Side-chain swaps in a nanobody against a CULT domain-containing protein

The starting design is a nanobody modelled with all three of its binding loops, CDR1 to CDR3, against a CULT domain-containing protein from Oceanospirillales. All structures and outcomes here are computed rather than measured, with each effect judged by comparing predicted interfaces.

Target sequence: MQAYAYLLKEESEQQLLDKLLPKTHPLLQPDPQQLYLCIHCRQVISDQQQLLAVRGSHEHYRINPAGADFRFLCLKRADGCRIEGPATTEASWFSGHCWQFAHCSHCDAQLGWYFSGEQPHFFGLIKSKLLLELAG

Starting design: QVKLQQSGGGLVQPGGSLRLSCAASESISRFYYAGWYRQAPGNQRELVATIFSNGTTNYADSVKGRFTISRDNAKNTVYLQMNNLEPGDTAVYYCNLREVKGPGSIDDYWGQGTQVTVSS

Here is the predicted structure of the unmutated complex.
């Protein structure tokens, strides 16, 4: 009986009931939020509310001189990232911005870059290195 | 194309010191960072120390306080000073220079490797 488990944990029961109530009435539930997770370790990196239009789009495609291509999302925040190394303007894809490497703060895989200098500042995270997951 | 020539390894007793050198065939001031890696038999290559273009450094926990990475831009050389060596430091050491030509445009250059053996 679920009632016995709830009665044994009053504070947890109230928290659980609050969560269950929004889920049982769709009109009262917040919209699902897409989380961006590191593909390697599944740490939460960012979410859809952080998407930022840069130069008219929150998604960009770039090819480097060696022919490798990158499709990435622009995000104003990515708290699951660690920014590494000195900033450099070398061949920056965004005029007025320098950039640094952005790594997963948990597993240290490179997920993209952090662009700073002129506003806005943003993370460019490679889509193929992220998993999309609906938050509950 | 950058060539890296390593020197300075060898056999040393525990507690001893060695300095590894990595001479580049051209200016090292343009490289984003230089690093030293090591690989013992049966293990993956692991990072030992890095020095970034702005002079900041980073070290593996196992070598902090014993090893010092440095560079001399005038001599185009990166150094690893290794003090208080332990048998666990026995490995082939590789120097690395990383050139960054843009976001996603990275070239790594590696030295030939230098054996360091620490035994009594």
């Amino acid at each position: 009986m679920q009632a016995y488990a709830y009665l044994l944990k009053e504070e947890s029961e109230q928290q659980l009931l609050d969560k269950l109530l929004p889920k049982t009435h769709p009109l009262l539930q917040p919209d699902p939020q897409q989380l961006y997770l590191c593909i390697h370790c599944r740490q939460v990196i960012s979410d859809q509310q952080q998407l930022l239009a840069v130069r008219g789009s929150h998604e960009h495609y770039r090819i480097n001189p060696a022919g490798a291509d990158f499709r990435f999302l622009c995000l104003k925040r990515a708290d699951g990232c660690r920014i590494e190394g000195p900033a450099t303007t070398e061949a920056s894809w965004f005029s007025g911005h320098c950039w640094q490497f952005a790594h997963c703060s948990h597993c240290d895989a490179q997920l993209g870059w952090y662009f700073s200098g002129e506003q806005p500042h943003f993370f460019g995270l490679i889509k193929s290195k992220l998993l999309l997951e609906l938050a509950g | 194309q950058v060539k890296l020539q390593q020197s300075g390894g060898g056999l040393v007793q525990p507690g001893g010191s060695l300095r590894l050198s990595c001479a580049a065939s051209e200016s090292i001031s343009r490289f984003y960072y230089a690093g030293w890696y090591r690989q013992a038999p049966g293990n993956q290559r692991e990072l030992v120390a890095t020095i970034f273009s702005n002079g900041t450094t980073n070290y593996a926990d196992s070598v902090k306080g014993r090893f010092t990475i440095s560079r001399d831009n005038a001599k185009n050389t990166v150094y690893l000073q290794m003090n208080n060596l332990e048998p666990g430091d026995t490995a082939v050491y590789y120097c690395n220079l990383r050139e960054v030509k843009g976001p996603g445009s990275i070239d790594d250059y590696w030295g030939q490797g230098t054996q360091v053996t620490v035994s009594s």

Numbering is sequential along each chain and follows no antibody scheme. In CDR1, binder Tyr32 hydrogen-bonds to the backbone of target Glu84 and Pro86 and lies against Gly85, Pro86 and Phe101. In CDR2, Phe52 covers the target's Glu84 to Pro86 stretch, and Asn54 also meets Pro86. CDR3 faces a largely aromatic surface, with Val100 on target Trp99 and Phe101, Pro103 among Ser92, Trp93, Trp99 and Trp113, and Ile106 on Phe101. Target Asn64 hydrogen-bonds to the backbone of binder Gly104 and touches Ser105.

Trial 1 makes S53Q+S105T, replacing one serine that grazes target Pro86 and another that rests on target Asn64. The variant is predicted to bind far worse than the start. It has no reliable pose, so contacts cannot show which swap is responsible.

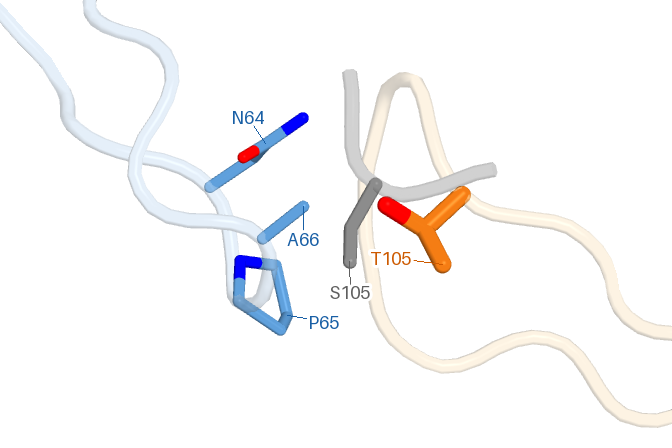
S105T beside target Asn64, Pro65 and Ala66, with the old side chain gray, the new one orange and target residues blue. Only one of the repeated predictions is pictured each time, with dashes for its possible hydrogen bonds; the text counts only contacts that most of the models share.

Trial 2, P103L+S105G, changes the proline among the target's tryptophans and the serine on target Asn64. Predicted binding is far weaker, and the binder finds no dependable placement. Proline restricts a backbone and glycine frees it, so together the swaps may leave CDR3 too flexible.

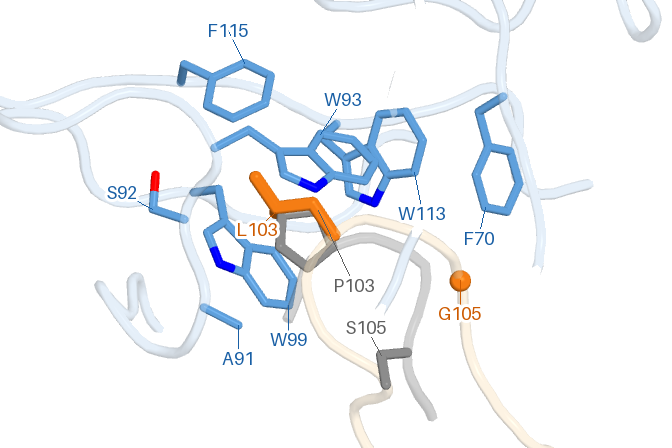
P103L+S105G with target residues including Phe70, Trp93, Trp99 and Trp113.

Trial 3 applies S105V alone, again at the serine touching target Asn64. This is a poorer predicted binder than the start, and its pose is uncertain. Valine, like threonine, branches next to the backbone, which may not suit this part of the loop.

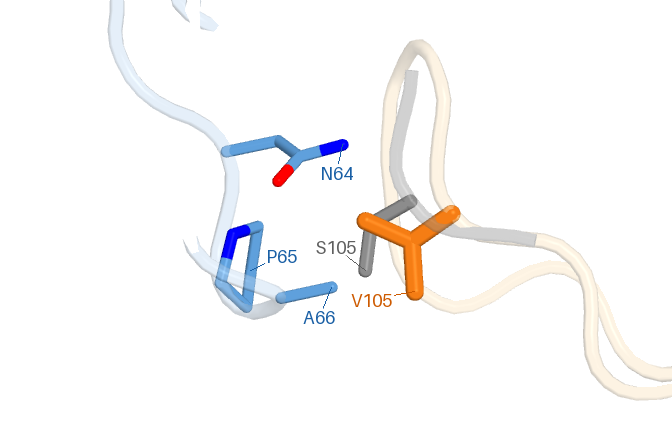
S105V near target Asn64, Pro65 and Ala66.

In trial 4, P103L+S105L puts leucine at the positions facing the target's tryptophans and Asn64. The design is expected to be a much weaker binder, and no trustworthy pose emerges. The swap shared with trial 2 casts suspicion on losing Pro103, although neither trial isolates it.

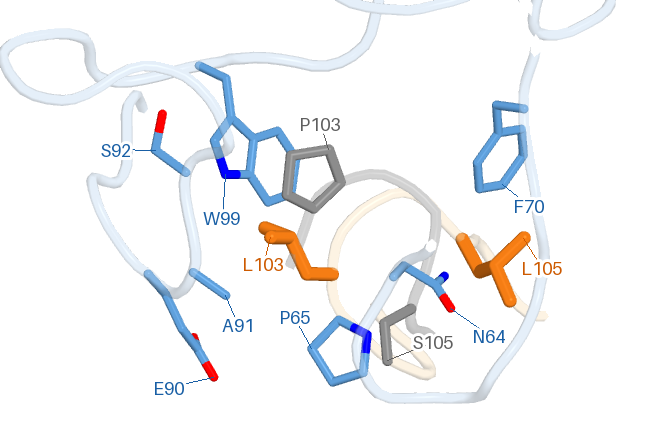
P103L+S105L with target residues including Asn64, Pro65, Ala91 and Trp99.

Trial 5 makes N54Y in CDR2, where the asparagine leans on target Pro86. It is predicted to bind far worse than the start. With no settled pose, contacts offer no explanation, though a large ring may be hard to accommodate there.

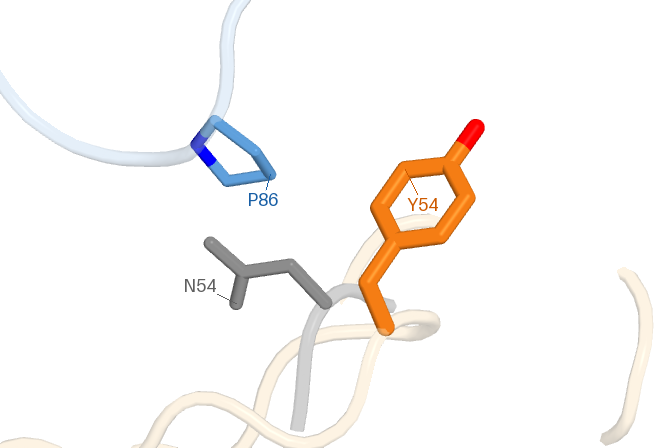
N54Y beside target Pro86.

Trial 6 makes Y33R, at a CDR1 tyrosine with no consistent target contact. Predicted binding is stronger, and this design becomes the running best. Arg33 forms a salt bridge with target Glu84, while the backbone of binder Pro103 gains a hydrogen bond to target Trp113. The likely benefit is that a long, positive side chain reaches an acidic partner from a previously idle position.

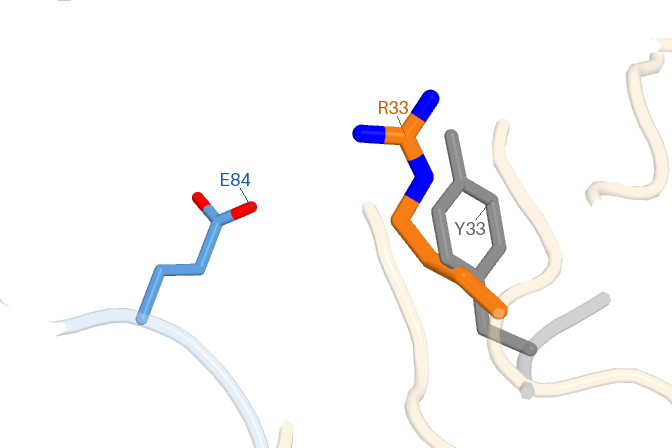
Y33R with target Glu84.

Trial 7 adds P103I+I106G to the Arg33 design, changing the proline at the target's tryptophans and the isoleucine on target Phe101. The result is a poorer predicted binder. Ile103 still meets the tryptophans, along with target Ala91 and Phe115, and the backbones of Ile103 and Gly106 hydrogen-bond to target Asn64 and Gln110, respectively. However, the binder shifts: CDR2 leaves target Pro86, Tyr32 loses its hydrogen bond there while gaining one to Glu84, and Arg33 approaches the like-charged target Arg82. These disturbances probably outweigh the new contacts.

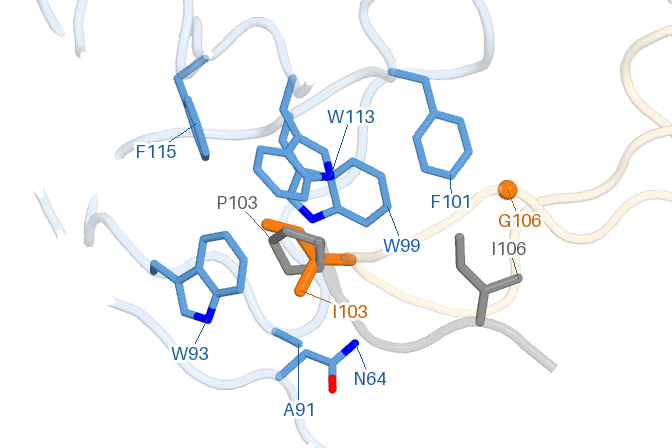
P103I+I106G with target residues including Asn64, Trp93, Trp99, Phe101 and Trp113.

Trial 8, K101Y+P103V, alters a binder lysine that brushes target Glu90 and Ala91, together with the proline at the tryptophans. It is predicted to bind worse than the running best. In a shifted pose, Tyr101 rests on target Ala91, but Val103 only skims Asn64, Pro65 and Phe70. Binder Val100 and Ile106 lose target Phe101, which Arg33 now touches. Loosening CDR3 from the aromatic surface is the likely cost.

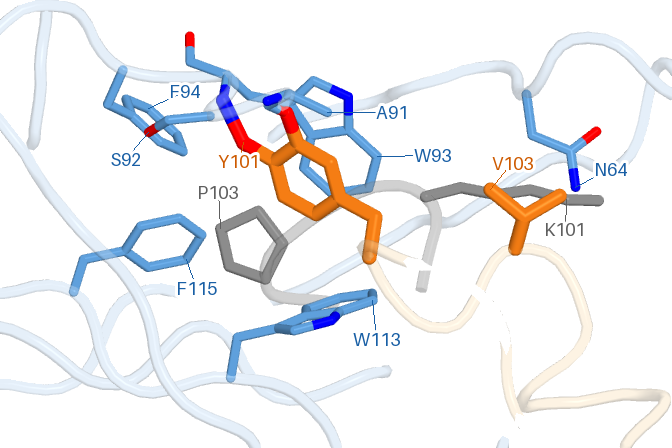
K101Y+P103V, with the old binder laid onto the new pose, near target Asn64, Ala91, Trp93 and Trp113.

Trial 9 makes Y32H, at the tyrosine that hydrogen-bonds to the target backbone and covers Gly85, Pro86 and Phe101. Predicted binding is weaker. His32 keeps only the contact with target Pro86, which suggests that its smaller ring cannot span the patch or reach the backbone.

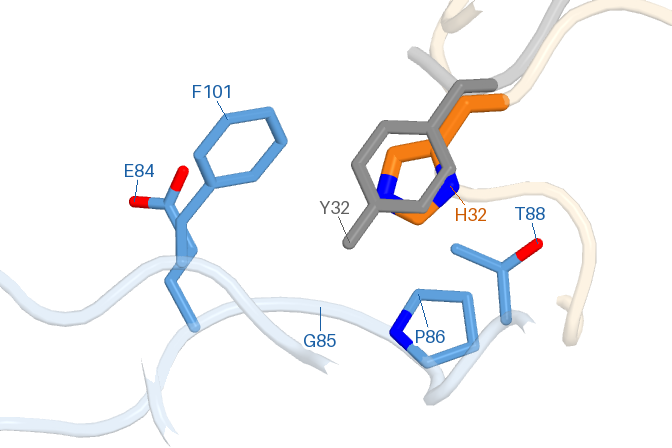
Y32H with target Glu84, Gly85, Pro86, Thr88 and Phe101.

Trial 10, Y32N+N58G, replaces the same tyrosine and a CDR2 asparagine in marginal contact with target Arg82. This is a far poorer predicted binder, with no reliable pose. Losing the large ring at position 32 is a plausible cause, although N58G may contribute.

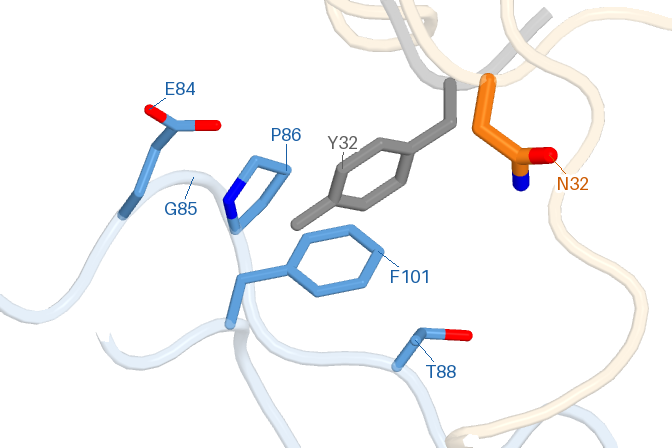
Y32N with target Glu84, Gly85, Pro86, Thr88 and Phe101.

Trial 11 makes Y32W+F52Y, changing both rings that lie over the target's Glu84 to Pro86 stretch. The design is expected to be a stronger binder, and both swaps join Arg33 in the running best. Trp32 spans target Glu84, Gly85, Pro86 and Phe101 and retains the hydrogen bond to the Pro86 backbone. Tyr52 keeps the phenylalanine's contacts and adds a hydrogen bond to Glu84. A broader ring and an added hydroxyl could each help, but their shares cannot be separated.

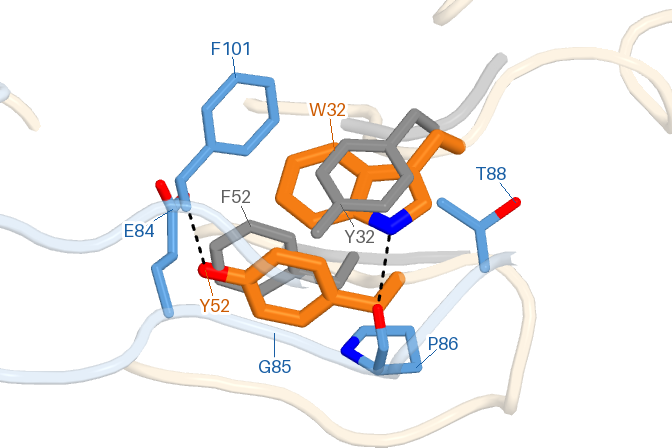
Y32W+F52Y with target Glu84, Gly85, Pro86, Thr88 and Phe101.

Trial 12, W32Y+P103I, restores tyrosine over target Pro86 and Phe101 and replaces the proline at the target's tryptophans. Predicted binding is far weaker than for the running best, and the pose is unresolved. Tyr32 supports a defined pose in earlier designs, so P103I is the likelier cause, though both may matter.

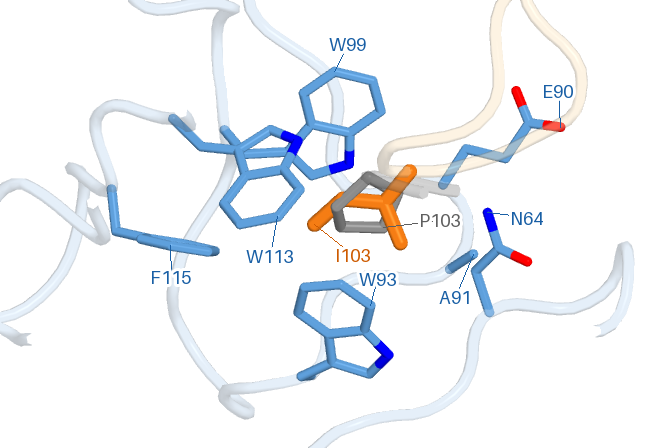
P103I with target residues including Asn64, Trp93, Trp99 and Trp113.

Trial 13 makes S105L+I106E, where the serine now only grazes target Asn64 and the isoleucine sits on target Phe101. The variant is predicted to bind better and becomes the running best. Leu105 reaches target Pro65 and Ala66, and Glu106 maintains contact with Phe101. The backbone hydrogen bond of binder Pro103 moves from target Trp113 to Asn64. Leucine's new nonpolar contact may explain the gain, though neither swap is tested alone. Its fit here also points toward P103L as the problem in trial 4.

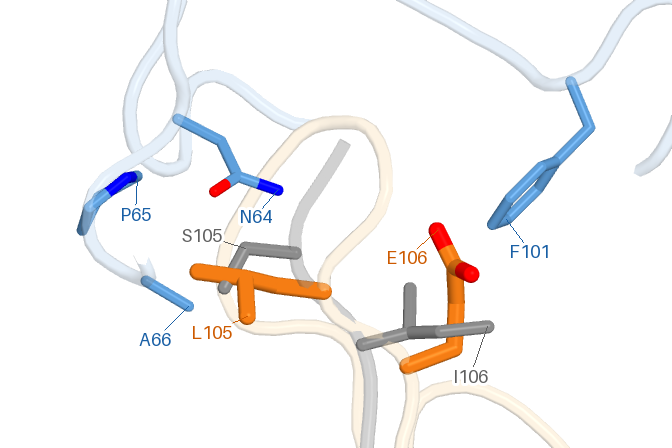
S105L+I106E with target Asn64, Pro65, Ala66 and Phe101.

Trial 14 applies P103I alone, at a proline that now hydrogen-bonds through its backbone to target Asn64 and nestles against Ala91, Trp93, Trp99 and Trp113. It is a much poorer predicted binder. Ile103 keeps Asn64, Ala91 and Trp99 but trades Trp93 and Trp113 for Pro65 and Glu90. The binder also moves, taking Trp32 off target Pro86 and Tyr52 off Gly85. Proline's compact ring appears both to fit the tryptophans and to hold the loop in a shape that keeps the other contacts aligned.

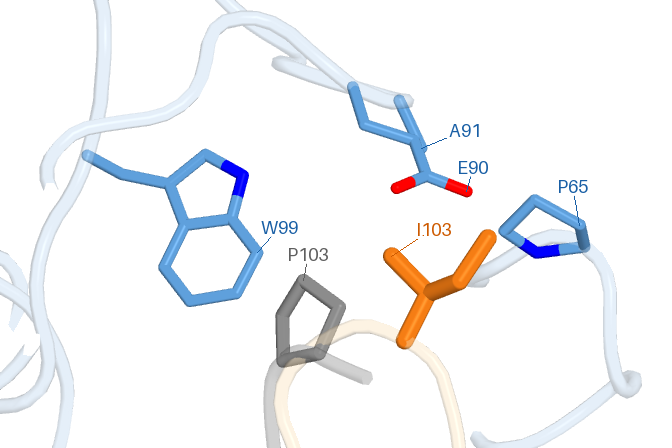
P103I, with the old binder laid onto the new pose, near target Pro65, Glu90, Ala91 and Trp99.

Trial 15, G102K+L105F, changes a glycine lightly touching target Glu90, Ala91 and Trp99, and the leucine on target Pro65 and Ala66. The design is predicted to bind far worse and cannot be placed with confidence. Lysine may crowd or strain the turn, or phenylalanine may be too bulky, but there are no contacts to decide between these readings.

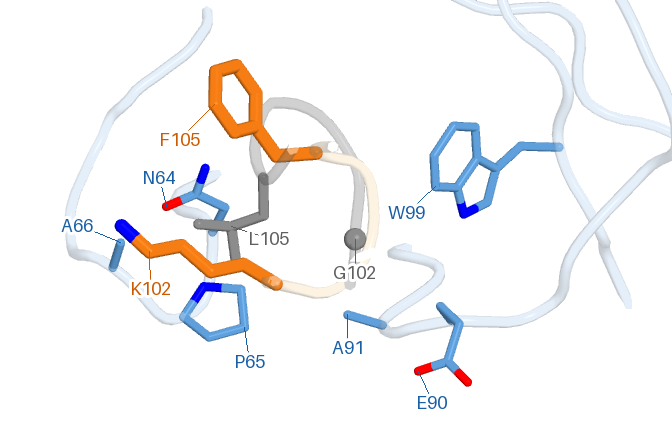
G102K+L105F, laid onto the earlier design's pose, near target Pro65, Ala66, Glu90, Ala91 and Trp99.

The overall best is the design from trial 13, carrying Y32W+Y33R+F52Y+S105L+I106E. It is predicted to bind far better than the start, and its interface is modelled with confidence.

Final design: QVKLQQSGGGLVQPGGSLRLSCAASESISRFWRAGWYRQAPGNQRELVATIYSNGTTNYADSVKGRFTISRDNAKNTVYLQMNNLEPGDTAVYYCNLREVKGPGLEDDYWGQGTQVTVSS

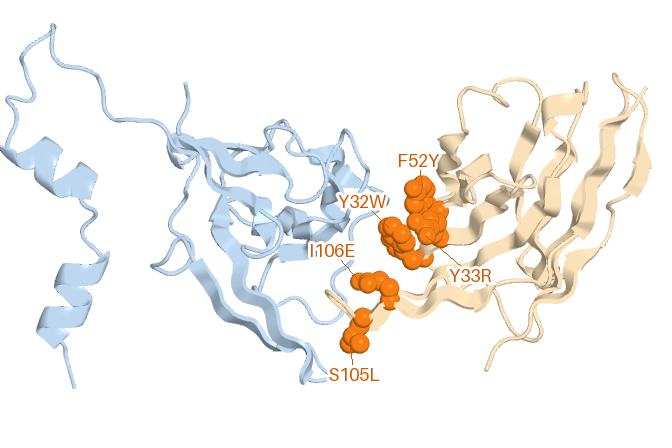
The whole final complex, with the target pale blue, the binder pale orange and side chains that differ from the start as orange spheres.

The predictions favor a binder that holds two neighbouring patches of this target together. Over target Glu84 to Pro86, they favor large aromatics able to donate hydrogen bonds, Trp32 and Tyr52, with Arg33 supplying a positive charge for Glu84 and the modest Asn54 beside Pro86. At the aromatic patch, they favor Pro103 among the target's tryptophans and nonpolar Val100 on Trp99 and Phe101. Leu105 on target Pro65 and Ala66 is favored together with Glu106, which still reaches Phe101.

The predictions argue against smaller polar residues at binder position 32, tyrosine at 54 and valine at 105, and against combining lysine at 102 with phenylalanine at 105. Most consistently, they favor keeping Pro103: every variant that replaces it, each time with a branched nonpolar side chain, is a poorer predicted binder.